A nanobody against a transcriptional repressor from unclassified Candidatus Marinamargulisbacteria

Target, possibly a single domain of the repressor: MKTFKRRTVISDKVMELLSNSKKPISILQLLSKLKAKKLEPNKSTVYRIIEKLKEKKMVNELVFRNGIAYYELLSNHHHHHFFCNECEFVFCMDTCHLEKNKINVNNMLPNNQFKVFDHDFNLYGTCDNCLKKDKS

Starting nanobody, numbered sequentially along the chain: EVQLVESGGGLVQPGGSLRLSCTASGMISDIYRMGWYRQAPGNQRELAATISSDGSTRYADSVKGRFTISRDKNTVYLQMNSLKPEDTAVYYCHLILLDDYRPNPAYWGQGTQVTVSS

Folding the sequences together gives this model.
Amino acid sequence: MKTFKRRTVISDKVMELLSNSKKPISILQLLSKLKAKKLEPNKSTVYRIIEKLKEKKMVNELVFRNGIAYYELLSNHHHHHFFCNECEFVFCMDTCHLEKNKINVNNMLPNNQFKVFDHDFNLYGTCDNCLKKDKS
Amino acid sequence: EVQLVESGGGLVQPGGSLRLSCTASGMISDIYRMGWYRQAPGNQRELAATISSDGSTRYADSVKGRFTISRDKNTVYLQMNSLKPEDTAVYYCHLILLDDYRPNPAYWGQGTQVTVSS
Repeated sequence: MKTFKRRTVISDKVMELLSNSKKPISILQLLSKLKAKKLEPNKSTVYRIIEKLKEKKMVNELVFRNGIAYYELLSNHHHHHFFCNECEFVFCMDTCHLEKNKINVNNMLPNNQFKVFDHDFNLYGTCDNCLKKDKS
Repeated sequence: EVQLVESGGGLVQPGGSLRLSCTASGMISDIYRMGWYRQAPGNQRELAATISSDGSTRYADSVKGRFTISRDKNTVYLQMNSLKPEDTAVYYCHLILLDDYRPNPAYWGQGTQVTVSS
């Protein structure tokens, strides 16, 4: 007889939260969402689940200039991010602008002995809501 | 309505110490990030130190080892030791509520002057 493990329940809920999220989410936000679902794992449990998902190539880890890691499910398509420096709002841009504009990154390198596997592209600024609040 | 109340600035000689405090009233979120940004004349506002609701901290490289951020409930403290003239700036308390709002609510204090001069 198999005993149902609490870590398996937490792991499944983390995957559900990541798959339903429209934006990358931090460990702090994951813990808050789990608490709202009446699951209160300690922080180290959530860290271990995330590390295992990274090892399995199921989640993407994003670190912005605030120094905090955010997580999203690894996607079939590459996309870019905007980060608000004032409120830390993250907007996911739904395409790779290098590919869409047919930019050949290999031509940017000194010779053909380089091999490009991936890139990151982040915009940093102030979101529309924070710009409006500057008037108050 | 969230309000930030700052205190603790002033004039100090190089090598001296100051302690800033900031109390957030009316806060309705269990998850947040709070801390200080600073702005010297002619410069952009820059991070000095932050603390998240889970206790994790982050410091700018220019203050690491000299400044210590801590919190007690809804009050955040910045202990500033070994102050240098380069630390002279207006220090602004900053709060981000990390709910599922889009965008996250963010608040700034009125600012407190810190002056380090011989």

All structures here are computed, and each effect on binding is a prediction from the modelled interface, not a measurement.

Round 1. The nanobody bearing D54→N and L98→M is predicted to engage the target far less tightly than the baseline, which is the starting design. In CDR2, D54 lies against target L28 and forms a salt bridge with target K43, while L98 in CDR3 only grazes the target. Removing the charge that pairs with K43 is a plausible cause, but the mutations come together and the variant cannot be placed reliably.

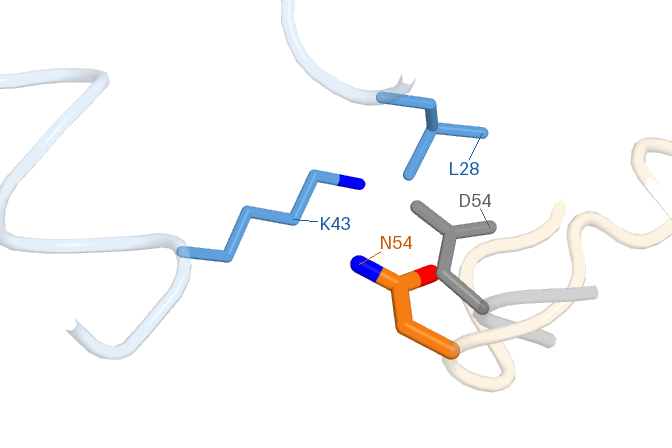
D54→N near target L28 and K43, with the old side chain gray, the new one orange and target residues blue. These views use one predicted model apiece and draw its polar contacts as dashes; only those that persist from model to model count as bonds in the text.

Round 2. With R58→I and N104→V, binding is likely tighter than in the baseline. In CDR2, R58 hydrogen-bonds to the backbone of target R65 and N66, whereas I58 rests against target I68, a hydrophobic pairing that may repay the lost bonds. In CDR3, V104 gives up the hydrogen bond from N104 to the target C87 backbone, and neighboring P105 gains contact with target N129, C130 and K133. Both mutations carry forward.

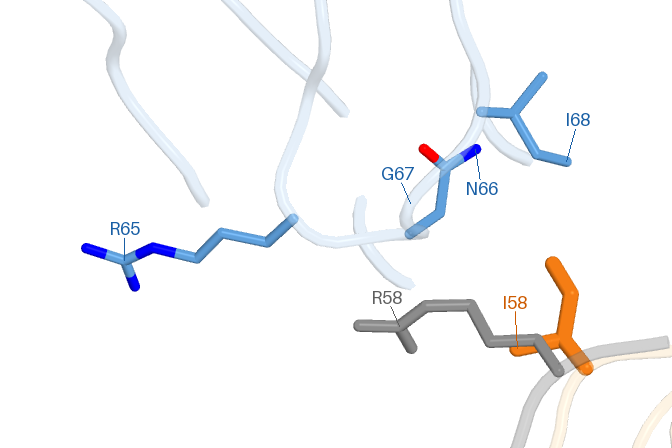
R58→I with target R65, N66, G67 and I68.

Round 3. The nanobody carrying Y101→R and P105→K is expected to stick to the target far worse than the baseline. Both positions lie in CDR3, where the Y101 backbone hydrogen-bonds to target K23 and P105 sits against target N129, C130 and K133. Added positive charge near these lysines may be unfavorable, though no dependable complex emerges to show it.

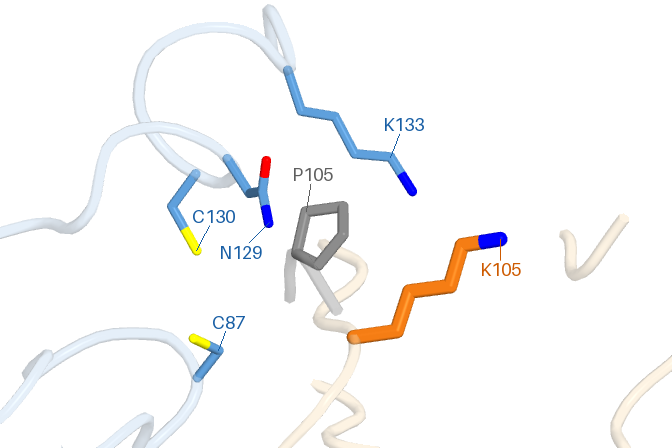
P105→K, overlaid on the baseline pose, with target C87, N129, C130 and K133.

Round 4. The variant with R33→I and A106→I is modelled as a severely compromised binder. R33 in CDR1 contacts target I68 and forms a salt bridge with target E88, which isoleucine cannot do. A106 in CDR3 fits against target E86 and C87, where a branched side chain might crowd the loop. The variant's position on the target is uncertain, and either mutation could be responsible.

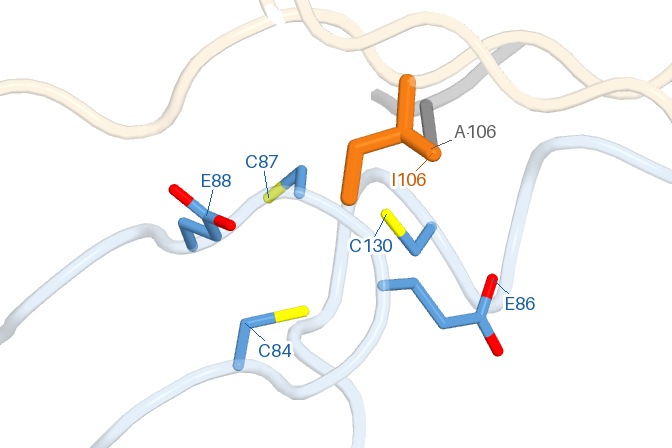
A106→I, overlaid on the baseline pose, near target E86, C87 and C130.

Round 5. Once H94→L and I96→W are made, the nanobody is predicted to grip far more loosely than the baseline. In CDR3, H94 hydrogen-bonds to the target E86 backbone, and I96 nestles against target C87 and E88. Leucine's side chain cannot make that bond, and tryptophan may be too large for its site. No credible binding arrangement is found.

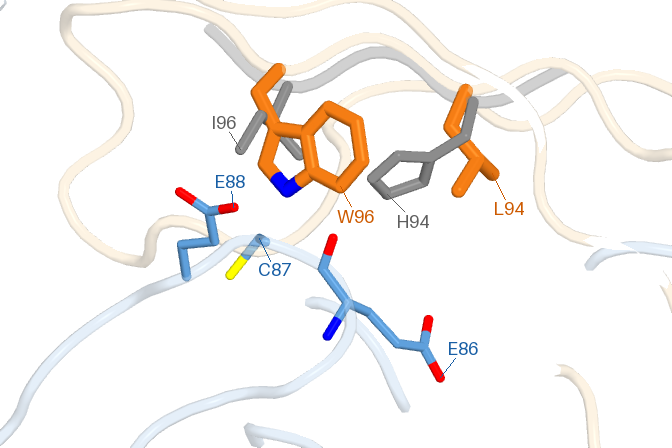
H94→L and I96→W, overlaid on the baseline pose, with target E86, C87 and E88.

Round 6. The nanobody bearing P105→I and A106→F is computed to engage the target far less tightly than the baseline. These CDR3 neighbors meet the target at N129, C130 and K133 and at E86 and C87, respectively. Losing proline's backbone constraint while adding bulk may disturb the loop, but the modelled complex is too uncertain to confirm this.

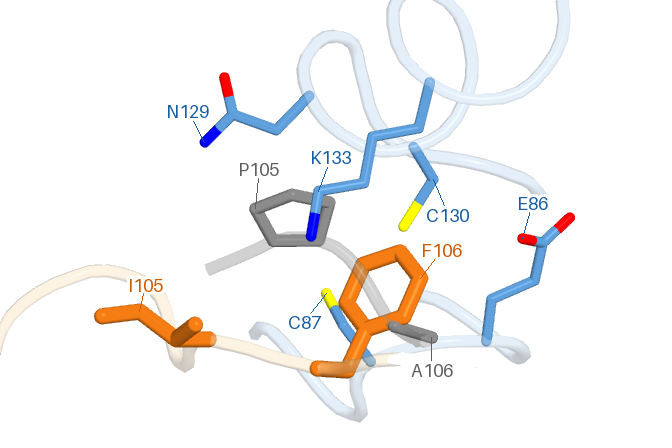
P105→I and A106→F with target E86, C87, N129, C130 and K133.

Round 7. With I96→V and R102→N in CDR3, binding is likely tighter than in the baseline. V96 keeps isoleucine's contacts with target C87 and E88 with less bulk. R102 only brushes target K23, and N102 has no stable partner. The nanobody shifts, bringing I58 against target G67 and drawing P105 away from target N129, C130 and K133. The smaller residue at 96 may permit better seating, although its effect is not isolated. Both mutations are kept.

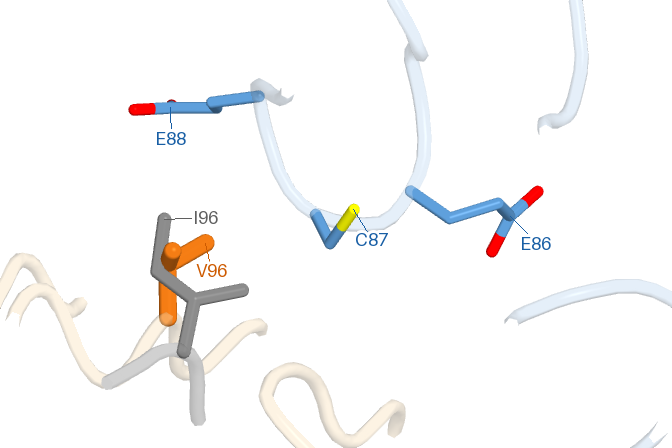
I96→V with target E86, C87 and E88.

Round 8. The nanobody carrying S53→E, V96→I and D100→E is expected to stick far worse than the baseline, which retains valine at 96. S53 in CDR2 lightly touches target L28, a nonpolar neighbor for a new charge. D100 in CDR3 forms a salt bridge with target K33, and glutamate keeps the charge but alters its reach. Without a reliable structure, the loss cannot be apportioned.

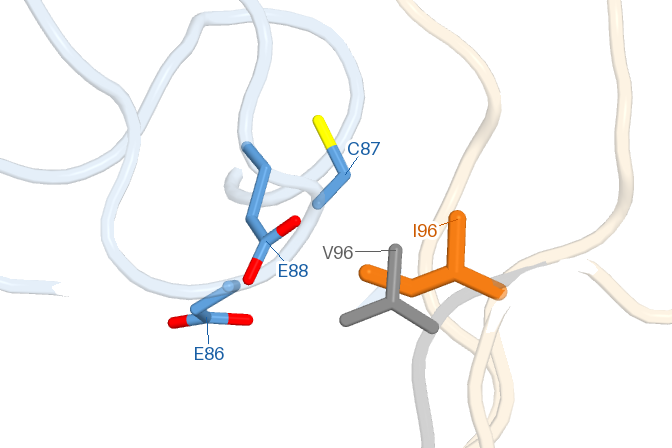
V96→I with target E86, C87 and E88.

Round 9. The variant with S56→T, V104→N and A106→G is modelled as an improved binder. In CDR2, S56 has no lasting contact, whereas T56 hydrogen-bonds to target K43, which may reinforce the D54 salt bridge. In CDR3, the restored N104 just reaches target C87, which V104 no longer held. G106 only skims target E86 and C87, giving up alanine's packing and its backbone hydrogen bond to target K133, and I31 in CDR1 loses contact with target Q29. All three mutations enter the baseline.

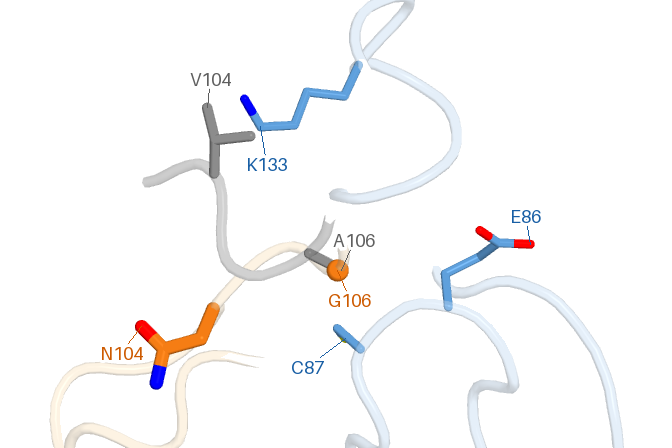
V104→N and A106→G with target E86, C87 and K133.

Round 10. Once V96→I, N102→E and G106→F are made in CDR3, the nanobody is predicted to grip more loosely than the baseline. I96 touches the same target residues as valine. E102 trades contact with target F89 for a salt bridge to target K23, F106 lies against target E86, C87 and C130, and N104 bonds to the target C87 backbone. However, H94 and framework W108 lose their hydrogen bonds to target E86, which may offset these gains.

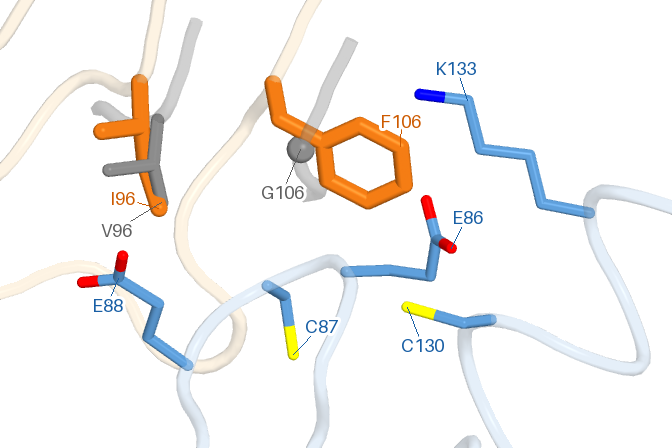
V96→I and G106→F with target E86, C87, E88, C130 and K133.

Round 11. The nanobody bearing D54→E and D100→N is computed to engage the target far less tightly than the baseline. The aspartates pair with target K43 and K33, respectively. One mutation lengthens an acid and the other neutralizes one, so both salt bridges may suffer, though the resulting pose is too doubtful to inspect.

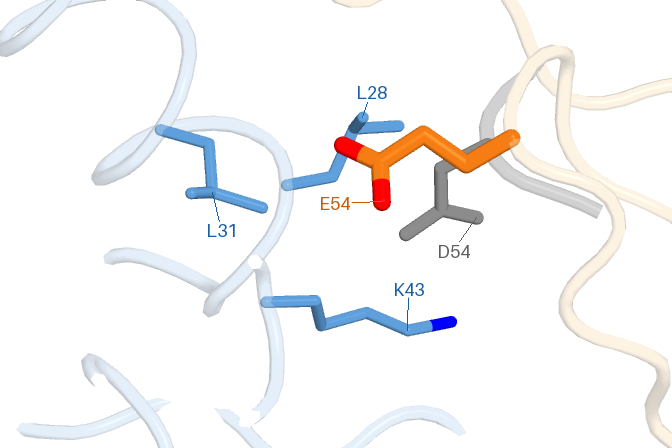
D54→E, overlaid on the baseline pose, with target L28, L31 and K43.

Round 12. With S53→I and Y107→L, binding is likely much looser than in the baseline. S53 in CDR2 and Y107 in CDR3 make only glancing contact with target L28 and K133, respectively. No trustworthy complex is obtained, and such light contacts do not explain the loss.

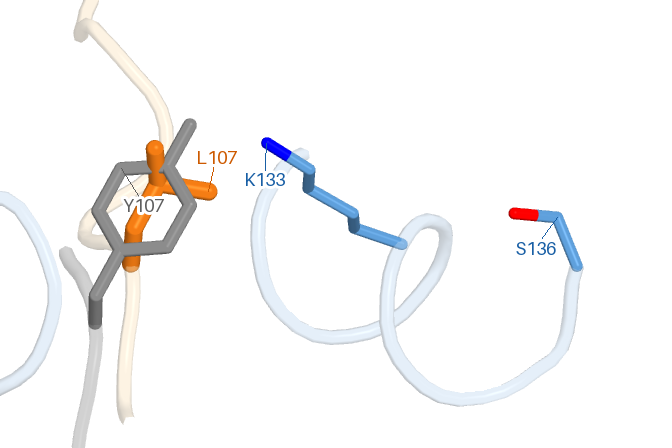
Y107→L with target K133 and S136.

Round 13. The nanobody carrying V96→I and N102→E is expected to stick far worse than the baseline. I96 still meets target C87 and E88, while E102 loses asparagine's contact with target F89 and finds no steady replacement. Round 10 differs only by G106→F and loses less, so phenylalanine appears to help in this background, and the loss there more probably arises at 96 or 102.

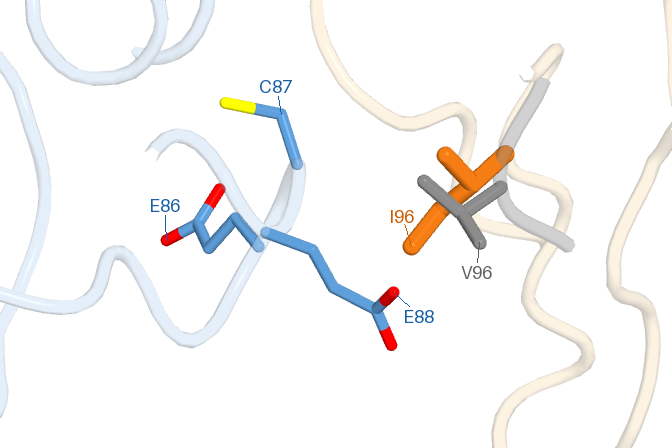
V96→I with target E86, C87 and E88.

Round 14. The variant with R33→Q, L98→F and Y107→R is modelled as a severely compromised binder, with no well-defined placement. Glutamine lacks the charge that R33 offers target E88. In CDR3, phenylalanine adds bulk where L98 grazes target L28, Q29 and E88, and arginine brings positive charge near target K133. As in round 4, loss of the R33 salt bridge is a plausible but unisolated cause.

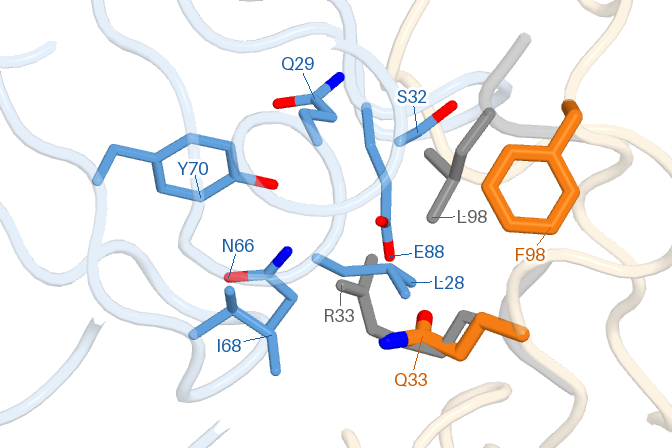
R33→Q and L98→F, overlaid on the baseline pose, near target L28, Q29, I68 and E88.

Round 15. Once S52→T and V96→I are made, the nanobody is predicted to grip far more loosely than the baseline. Each adds a carbon, where S52 in CDR2 brushes target L28 and where V96 meets target C87 and E88. The variant has no convincing pose. Every return to I96 has accompanied a loss, suggesting that valine suits the shifted arrangement, although other mutations were always present.

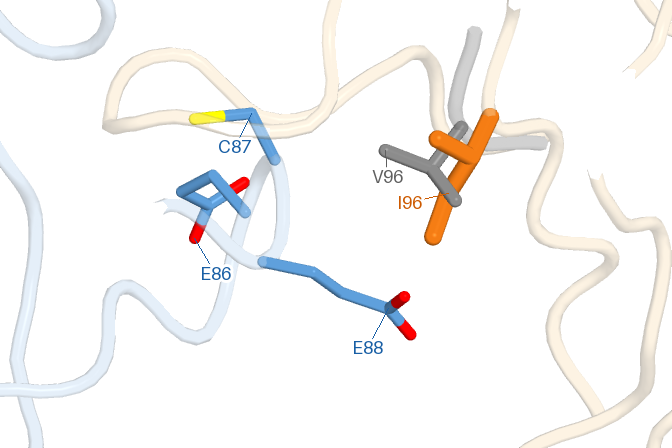
V96→I, overlaid on the baseline pose, with target E86, C87 and E88.

Round 16. The nanobody bearing D30→G and P105→K is computed to engage the target more tightly than the baseline. Position 30 in CDR1 has no stable contact in either form, and K105, like proline, only grazes target C87. Elsewhere, I31 regains target Q29, D100 settles against target K33 and N104 bonds to the target C87 backbone, while W108 loses its packing on target E86. Freer loops may allow these adjustments. P105→K also appears in the losing round 3, so its effect may depend on context, or Y101→R may have caused that loss. Both mutations are kept.

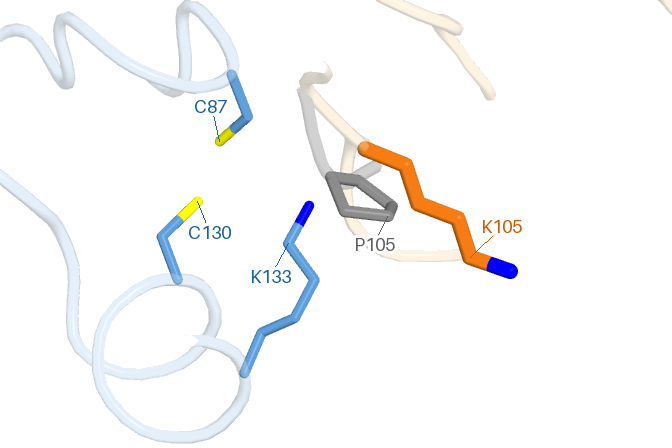
P105→K with target C87, C130 and K133.

The round 16 design is the best overall and is predicted to bind far better than the start, with a confidently modelled interface. It carries D30→G, S56→T, R58→I, I96→V, R102→N, P105→K and A106→G.

Final nanobody: EVQLVESGGGLVQPGGSLRLSCTASGMISGIYRMGWYRQAPGNQRELAATISSDGTTIYADSVKGRFTISRDKNTVYLQMNSLKPEDTAVYYCHLVLLDDYNPNKGYWGQGTQVTVSS

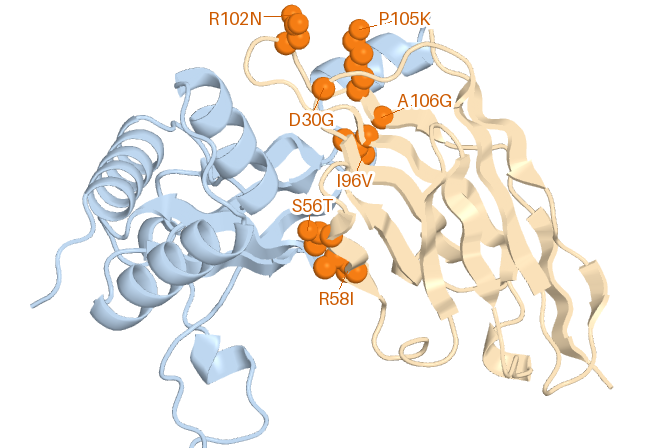
The final complex, with the target pale blue, the nanobody pale orange and side chains that differ from the start as orange spheres.

The predictions favor a binder that complements the target's charges, with R33 facing target E88, D54 and a hydrogen-bonding T56 facing target K43, and D100 facing target K33. They favor aliphatic side chains for packing: I31 against target L28, Q29 and S32, I58 against target G67 and I68, and a compact V96 against target C87 and E88. The target's E86–C87 loop takes hydrogen bonds from H94, N104 and W108. At the edges, P103 and the G106 backbone meet target N129 and K133, and framework Y37 and Q44 meet target N66 and R65.

The predictions disfavor neutralizing or lengthening the salt-bridging residues, removing H94, and enlarging V96, S52, S53 or L98. Because mutations were always tried in groups, these preferences are inferences about individual positions.